# Fitting an antibody Fv to a helix and loop of a VOC domain-containing protein

The site on this VOC domain-containing protein poses a mixed chemical problem. A helix rich in acidic side chains also exposes hydrophobic ones, then runs into a loop bearing lysines. A binder has to cover the nonpolar surface without leaving the neighboring charges buried and unpaired. All structures and binding outcomes here are predictions, with no experimental measurements behind them.

Target sequence: MQFRVARHTNQINEIRDFYIKVLNFEILGEFKNHNGYDGIFIGKTDLSWHLEFTTTHENINHHFDEDDCLVFYPTTQQEYDEIIERLELHQIKPIKSKNPYWNENGISFLDPDGFVVIVSPLRIK

Starting Fv: VH: QVQLVQSGAEVKKPGASVKVSCKASGYDFDYPLIHWVRQAPGQGLEWMGYIRPILGHTKYHQNFKDRVTMTRDTSISTAYMELSRLRSDDTAVYYCARAGYEGFLATGMGYWGQGTTVTVSS VL: DIVMSQSPSSLSASVGDRVTITCKSSQSRYLKADGKDALAWYQQKPGKSPKLLIYWASNRASGVPDRFSGSGSGTDFTLTISSLQPEDFATYYCQQYYGTSTFGQGTKLEIK

Backbone model:
């Protein structure tokens, strides 16, 4: 089964830069003015899933719960380490998770929209 | 003003352990990595590893990983490096260091402690 | 592990000379996502902590005189001092700082 997570954003350029530069993802495609929407697809070509972000001319307010999150599981130590080092490189401040499970089993931080992103070493091998 | 102040010189015998402290001030201690780097007399700089203070996550260079422990106490903004089973070739100056930033991008190690001399002799 | 190799290991020069120090990395230090090389240069005087001179291969750190310049990309990097001053006699280190951190073995610059 293929899978897509789609989210609307007011700051599509900042979102693109974050997921490429911090999470080390790639642009898989983009579109402009598709019924008033601009959008990007972010992921890696060898994965069965990807992220979609869309924007319009309208400003929206997001109200995310602290328990709403994306969790990414690198499968190699090198992949994990590269993301962790890119947090330092890009001055991304880790946060303590409200759910204490993630403080022990991952590292939590915010994307540009304030959505929680977690990277976990629990599937390295 | 970012400042890293290390504990004083230590003299140890082979087989002992040493614990060096690095007290940080002038920034939010939780977020930047603290690196540890040593320099034996007349030798170059040798990276030992780092700690991320907010959660205590560490990465050690392979040469040290079975003898080094890096910890921190965030309540007093202090990082620690402990090296066990000391040998005479562990005689060195030990530094803590932190990245500088240009805008949001890290530079190299822009901030260094003053160094802690550890002498291991019989 | 990334190996950083400096050349020369030591160098004698006179005040006013132009000096070039090279650093080679066993793997490219170019970060495609950032468009930058994660390569720094340090100066260290006896009994002192290292001082950051250059970051991102070519950017001078704050307070560093403009006679110091860095160049190169990928695997080959150069530190140049365009006109040596008496205070420039020191040991110089290159460093890669993406992922792990690795220093070159150093170049000792001595007065001739």
């Amino acid at each position: 089964m293929q899978f897509r997570v789609a989210r609307h954003t007011n700051q599509i350029n900042e979102i693109r830069d974050f997921y490429i530069k911090v999470l080390n993802f790639e642009i898989l495609g983009e579109f402009k003015n598709h019924n008033g929407y601009d959008g990007i697809f972010i992921g890696k070509t060898d994965l069965s899933w990807h992220l979609e972000f869309t924007t319009t001319h309208e400003n929206i307010n997001h109200h995310f719960d602290e328990d709403d999150c994306l969790v990414f599981y690198p499968t190699t130590q090198q992949e994990y380490d590269e993301i962790i080092e890119r947090l330092e490189l890009h001055q991304i401040k880790p946060i303590k998770s409200k759910n204490p499970y993630w403080n022990e089993n991952g590292i939590s931080f915010l994307d540009p929209d304030g959505f929680v992103v977690i990277v976990s070493p629990l599937r390295i091998k | 003003q970012v400042q890293l102040v290390q504990s004083g010189a230590e003299v140890k015998k082979p087989g002992a352990s040493v614990k060096v402290s690095c007290k940080a001030s002038g920034y939010d201690f939780d977020y930047p990595l603290i690196h540890w780097v040593r320099q034996a007399p007349g030798q170059g700089l040798e990276w030992m590893g780092y700690i991320r203070p907010i959660l205590g996550h560490t990465k050690y260079h392979q040469n040290f990983k079975d003898r080094v422990t890096m910890t921190r106490d965030t309540s007093i903004s202090t990082a620690y490096m402990e090296l066990s089973r000391l040998r005479s070739d562990d005689t060195a100056v030990y530094y803590c260091a932190r990245a500088g930033y240009e805008g949001f991008l890290a530079t190299g190690m822009g901030y260094w402690g003053q160094g802690t001399t550890v002498t291991v002799s019989s | 592990d990334i190996v950083m190799s400096q050349s020369p290991s030591s160098l004698s020069a006179s005040v006013g000379d132009r000096v070039t120090i090279t650093c080679k990395s066993s793997q490219s230090r170019y970060l495609k996502a950032d468009g930058k090389d994660a390569l720094a240069w340090y100066q260290q005087k006896p009994g002192k902590s290292p001082k950051l001179l250059i970051y991102w291969a070519s950017n001078r750190a704050s307070g560093v005189p403009d006679r110091f310049s860095g160049s190169g990309s990928g695997t080959d990097f150069t530190l140049t001092i365009s006109s040596l001053q008496p205070e420039d006699f020191a040991t110089y280190y290159c460093q890669q700082y993406y992922g792990t951190s690795t220093f070159g073995q150093g170049t000792k610059l001595e007065i001739k």

Binder residues are marked HC (heavy chain) or LC (light chain), and unmarked residues belong to the target. Numbering runs sequentially along each chain and follows no antibody scheme. Each mutant is built on the template, the best design so far.

## HC L33I/Y101L

Benchmarked against the starting template, HC L33I/Y101L ranks far lower for predicted binding. In the template, HC Leu33 of CDR-H1 lies against Glu88 and hydrogen-bonds to it through its own backbone. HC Tyr101 of CDR-H3 bonds to the Glu88 backbone and touches Gln91. The mutant cannot be placed reliably on the target, so its contacts are unknown and neither swap can be blamed alone.

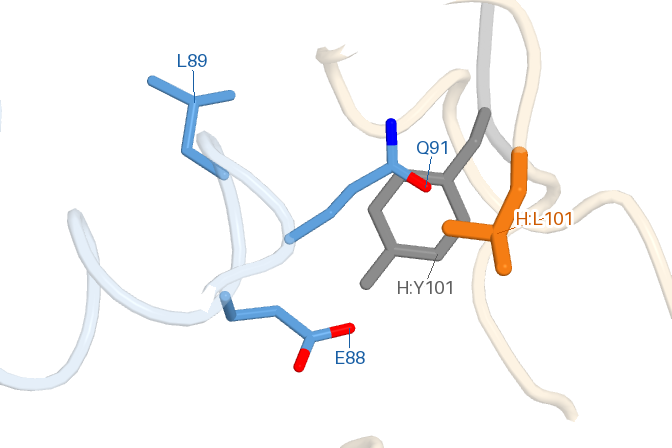
HC Y101L, with the old side chain in gray, the new one in orange, and target residues Glu88, Leu89 and Gln91 in blue. Only one of the repeated predictions is pictured each time, with dashes for its possible hydrogen bonds; some don't hold up in repeat predictions, and the text doesn't count them.

## HC R52Y

On this prediction, HC R52Y would make binding much stronger. HC Arg52 of CDR-H2 hydrogen-bonds to the Ile84 backbone and touches Ile107, whereas tyrosine rests against both isoleucines. An aromatic ring probably suits this hydrophobic patch better than a charged group.

Elsewhere, HC Asp28 gains a salt bridge to Lys93, and HC Tyr31 gains a hydrogen bond to the Gln91 backbone. The bridge from HC Lys59 to Asp81 and the bond from HC Tyr101 to Glu88 are lost. This mutant becomes the template.

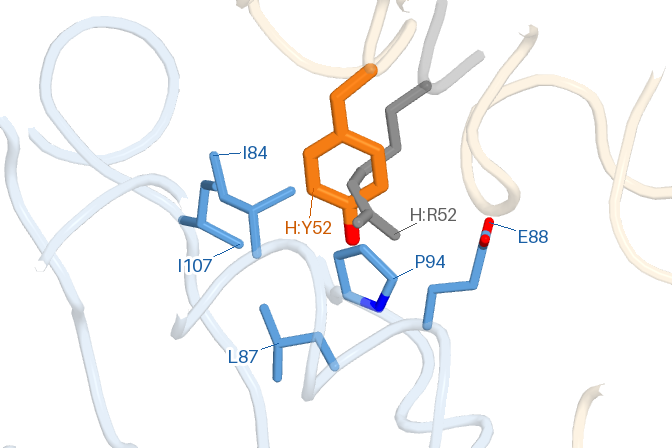
HC R52Y beside target Ile84, Pro94 and Ile107.

## HC H57F

Scoring of HC H57F places its predicted binding below the template's. Both rings contact Tyr80 and Ile84 from CDR-H2, so the local contacts do not explain the drop. Changes nearby may contribute, as HC Tyr52 trades Ile107 for Pro94 and HC Leu55 leaves Gly106.

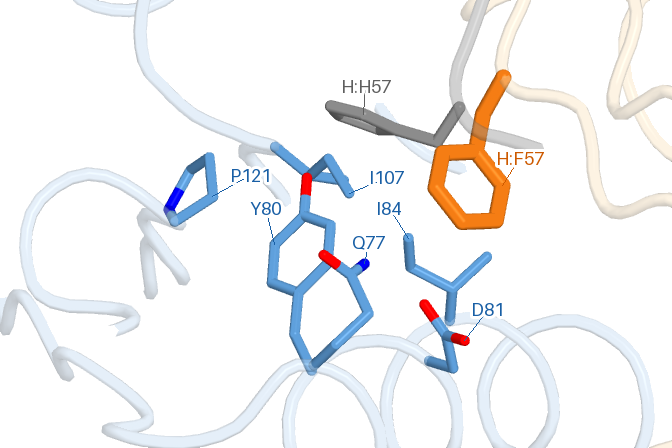
HC H57F beside target Tyr80, Asp81 and Ile84.

## HC Y31L/L33N/L55N

Compared with the template, HC Y31L/L33N/L55N ranks lower for modelled binding. HC Tyr31 of CDR-H1 spans the loop from Gln91 to Pro94, while leucine reaches only Gln91 and Lys93 and loses the hydrogen bond. HC Asn33 adds a hydrogen bond to Glu88, and HC Asn55 exchanges contact with Gly106 and Ile107 for a bond to Tyr80. The new polar bonds may not repay the lost packing, though the three effects cannot be separated.

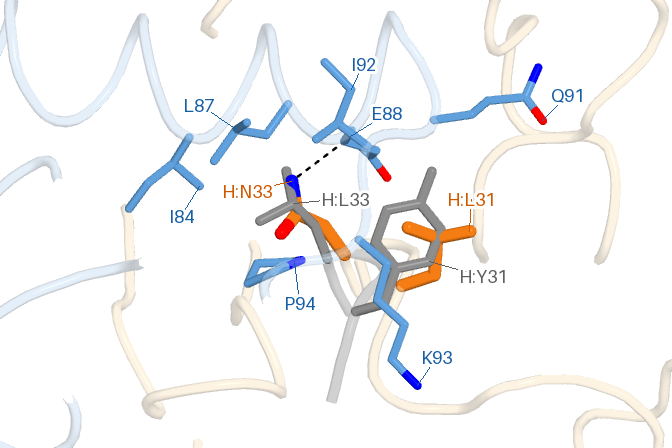
HC Y31L/L33N beside target Glu88, Gln91, Lys93 and Pro94.

## HC Y31S/Y101F and LC D34E

HC Y31S/Y101F with LC D34E is predicted to weaken binding. The small HC Ser31 only grazes the loop that tyrosine covers. HC Phe101 keeps Gln91 and adds Glu88. In CDR-L1, LC Glu34 retains aspartate's salt bridge to Arg86 and hydrogen bond to His90. Lost loop coverage is the most visible cost, but any of the swaps could contribute.

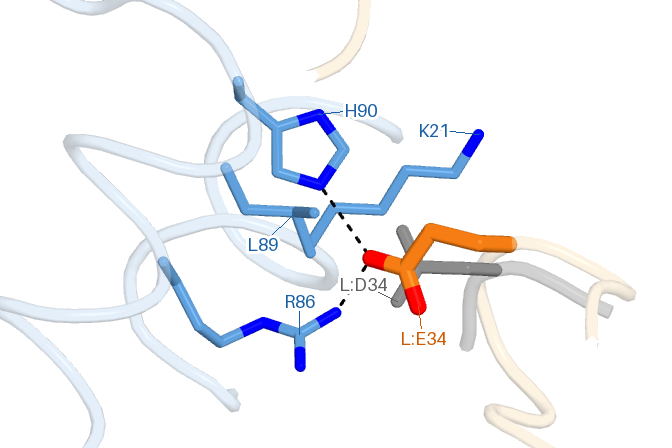
LC D34E beside target Arg86, Leu89 and His90.

## HC F104L and LC L31K

The prediction places HC F104L with LC L31K far below the template. HC Phe104 of CDR-H3 hydrogen-bonds through its backbone to Gln91, and leucine loses that bond, merely brushing the end of the helix. LC Leu31 lightly touches Arg86 and Leu89, whereas lysine finds no stable partner. The phenyl ring may support the shape of CDR-H3, or the added positive charge may sit poorly near Arg86.

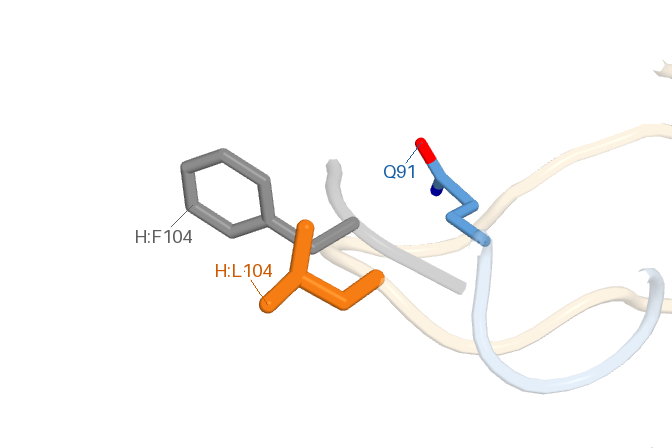
HC F104L beside target Gln91.

## HC Y31M

Benchmarked against the template, HC Y31M ranks about equally for predicted binding. Methionine keeps contact with Gln91, Ile92 and Lys93 but gives up the bond to the Gln91 backbone. It also leaves Pro94, which HC Leu55 picks up. A long nonpolar side chain apparently serves here without the hydroxyl. The template keeps tyrosine.

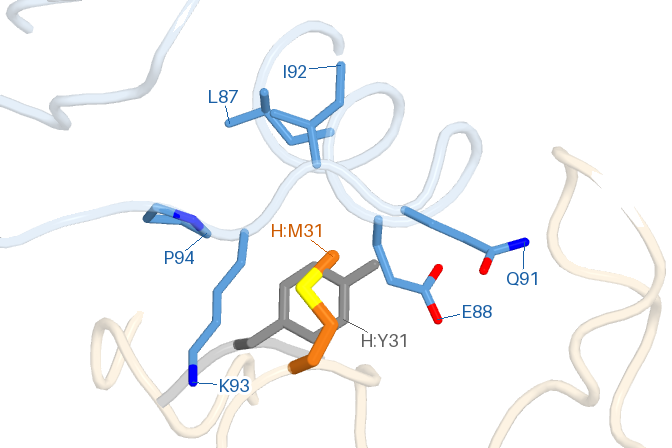
HC Y31M beside target Gln91, Ile92, Lys93 and Pro94.

## HC K59S/Y101N

On this prediction, HC K59S/Y101N would make binding weaker. In the current template, HC Lys59 of CDR-H2 forms a salt bridge with Glu85, but serine only skims Asp81. HC Asn101 likewise retains little of tyrosine's contact with Gln91. Both swaps shorten a side chain's reach, and losing a positive charge opposite the acidic helix is a plausible cost.

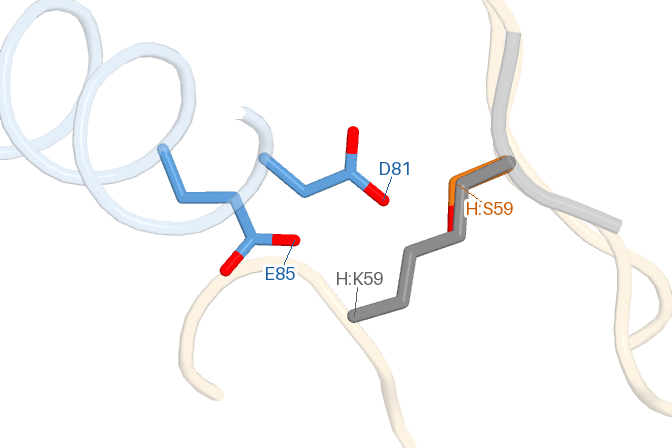
HC K59S beside target Asp81 and Glu85.

## LC D34E

Scoring of LC D34E alone puts its expected binding below the template's. Glutamate preserves the links to Arg86 and His90 and adds packing against Leu89 and His90, so its own contacts do not account for the result. The extra methylene may cost more flexibility on binding, or shift the Fv, since HC Tyr52 loses Ile107. Conserving a charge does not guarantee an equal fit.

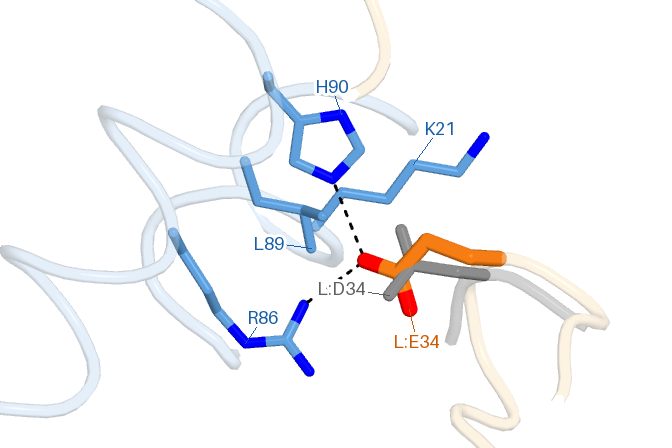
LC D34E beside target Lys21, Arg86, Leu89 and His90.

## HC Y52G/H57Y and LC Y98D

Set against the template, HC Y52G/H57Y with LC Y98D ranks far lower for computed binding. No trustworthy arrangement of the complex emerges, leaving only the old contacts as a guide. Glycine removes the ring covering Ile84 and Ile107, and HC Tyr57 adds bulk beside Tyr80. In CDR-L3, LC Tyr98 leans on and hydrogen-bonds to Arg86, and aspartate there would bring negative charge toward a largely acidic helix. Any of these could be disruptive.

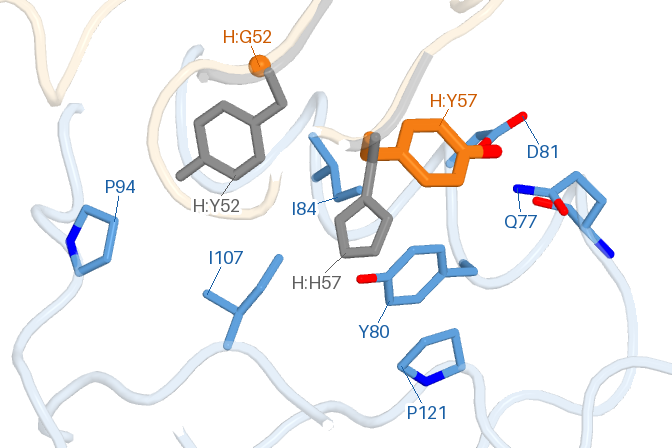
HC Y52G/H57Y laid onto the template's pose, beside target Tyr80, Ile84 and Ile107.

## HC Y31H/Y52W/Y101K

HC Y31H/Y52W/Y101K is expected to weaken binding. HC Trp52 keeps both isoleucines and adds Leu87 and Pro94. HC His31, however, loses Gln91 and Ile92, while HC Lys101 still meets Gln91 but carries a charge. Broader contact at one position evidently does not ensure an overall gain, and the effect of tryptophan alone is unknown.

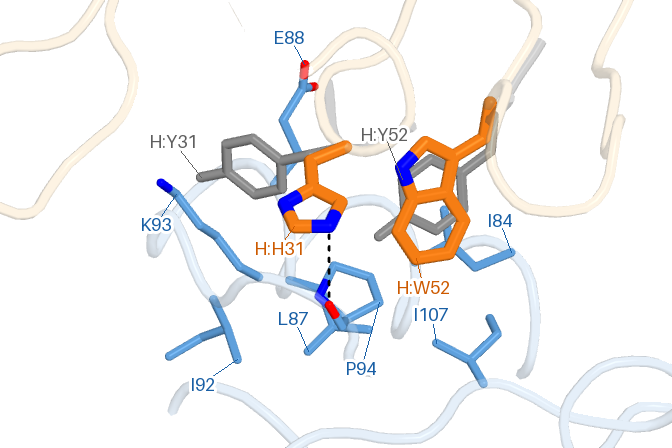
HC Y31H/Y52W beside target Ile84, Leu87, Lys93, Pro94 and Ile107.

## HC Y101V and LC Y98F

The prediction places HC Y101V with LC Y98F above the template. HC Val101 maintains the Gln91 contact with less bulk. LC Phe98 gives up the hydrogen bond to Arg86 but lies along Glu82, Glu85, Arg86 and Leu89, probably using the nonpolar stems of the charged side chains. LC Ala33 also reaches Ile20, while HC Asp28 loses its salt bridge and HC Tyr31 its hydrogen bond. Neither swap is isolated, and both enter the template.

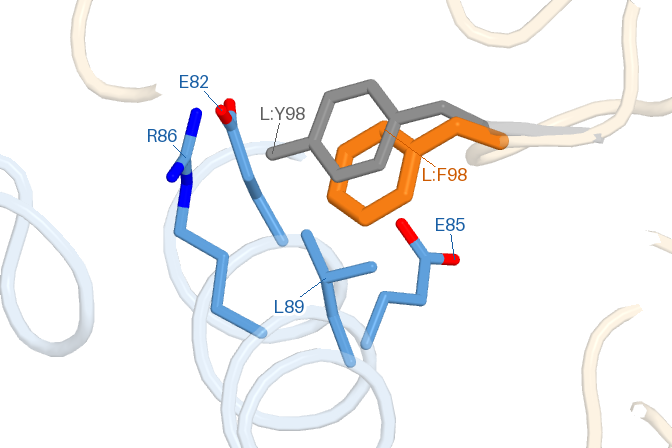
LC Y98F beside target Glu82, Glu85, Arg86 and Leu89.

## HC P32H/I54W/L55N

Benchmarked against the updated template, HC P32H/I54W/L55N ranks higher for predicted binding. In CDR-H2, HC Ile54 touches only Pro94, whereas tryptophan extends across Pro94, Ile95, Lys96 and Ile107. HC Asn55 largely withdraws from Ile107, and HC His32, like proline, makes only marginal contact. HC Tyr52 regains Ile107, and HC Asp28 again pairs with Lys93. The broad indole is a plausible contributor, but the gain belongs to the three swaps together, and all are carried forward.

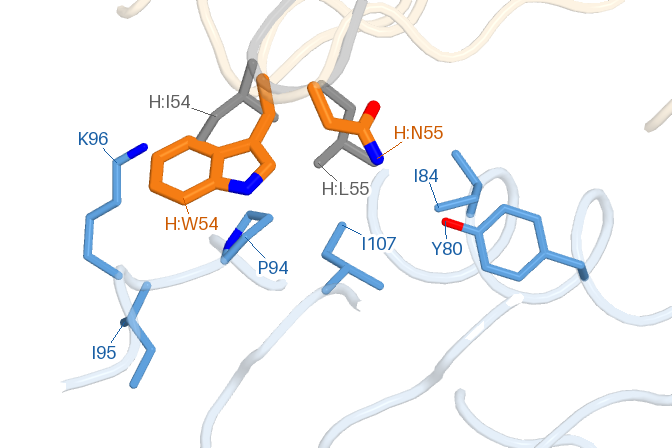
HC I54W/L55N beside target Pro94, Ile95, Lys96 and Ile107.

## HC N55F/A99Y and LC D34T

On this prediction, HC N55F/A99Y with LC D34T would make binding weaker. Two faint contacts become firmer, with HC Phe55 against Ile84 and Ile107 and HC Tyr99 of CDR-H3 against Glu88. LC Thr34, though, loses both the Arg86 salt bridge and the His90 hydrogen bond. That loss may outweigh the added packing, or the new rings may themselves fit poorly.

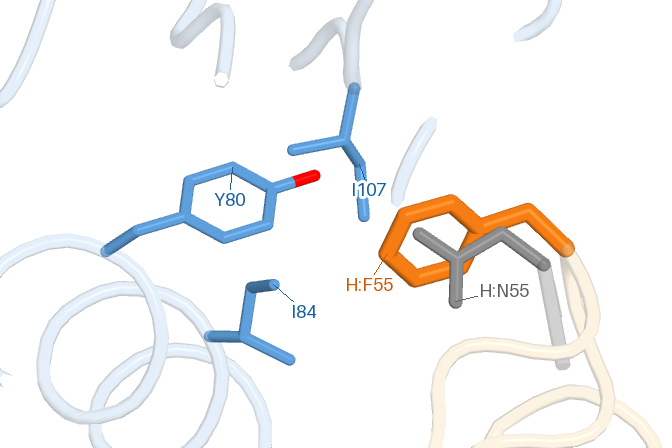
HC N55F beside target Tyr80, Ile84 and Ile107.

## HC H32Y/L105T

Scoring of HC H32Y/L105T leaves its predicted binding about level with the template's. HC Tyr32 settles against Glu88 and Gln91 and hydrogen-bonds to the latter, where histidine only comes close. HC Thr105 in CDR-H3 gives up most of leucine's hold on Leu89 and His90. Gain and loss may cancel, and the template is unchanged.

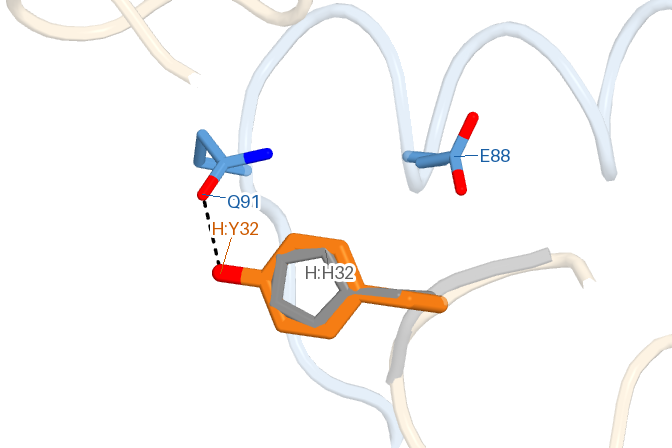
HC H32Y beside target Glu88 and Gln91.

## HC P32H/R52Y/I54W/L55N/Y101V and LC Y98F

The best design of the series combines these swaps. It ranks far above the start for predicted binding, and its interface is modelled with confidence.

Final Fv: VH: QVQLVQSGAEVKKPGASVKVSCKASGYDFDYHLIHWVRQAPGQGLEWMGYIYPWNGHTKYHQNFKDRVTMTRDTSISTAYMELSRLRSDDTAVYYCARAGVEGFLATGMGYWGQGTTVTVSS VL: DIVMSQSPSSLSASVGDRVTITCKSSQSRYLKADGKDALAWYQQKPGKSPKLLIYWASNRASGVPDRFSGSGSGTDFTLTISSLQPEDFATYYCQQYFGTSTFGQGTKLEIK

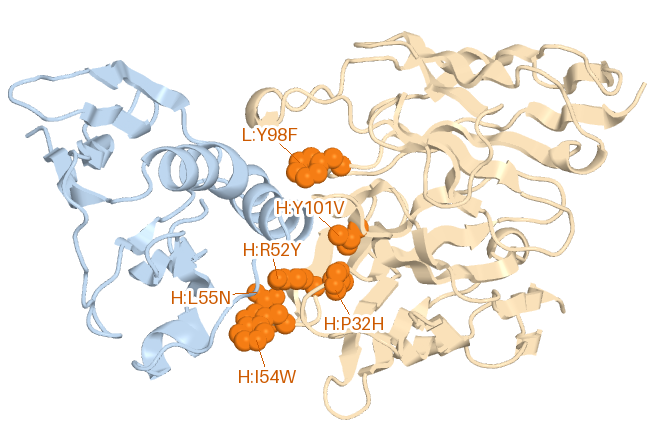
The whole final complex, with the target in pale blue, the binder in pale orange, and side chains that differ from the start as orange spheres.

## What this target wants from a binder

The predictions favor aromatic cover over the hydrophobic patch around Ile84, Pro94 and Ile107, supplied by HC Tyr52 and HC Trp54. The evidence is clearest for the tyrosine, which is tested alone. Along the helix, the favored design sets LC Phe98 against the charged side chains and surrounds Leu89 with that ring, LC Trp56, HC Leu105 and HC Ala106. HC position 31 appears to need a large side chain along the target loop, either tyrosine or methionine, while valine suffices at HC position 101.

Around this packing, the predictions favor closely matched polar partners. LC Asp34 meets Arg86 and His90, HC Lys59 and HC Tyr50 meet Glu85, HC His57 meets Asp81, and HC Asp28 meets Lys93. The backbones of HC Leu33 and HC Ala106 hydrogen-bond to Glu88 and Leu89, respectively.

They disfavor arginine at HC position 52, phenylalanine at HC position 57 and glutamate at LC position 34. Combined swaps also suggest caution about shrinking HC Tyr31, HC Tyr52, HC Lys59 or HC Phe104, removing the charge of LC Asp34, or adding charge at LC positions 31 and 98.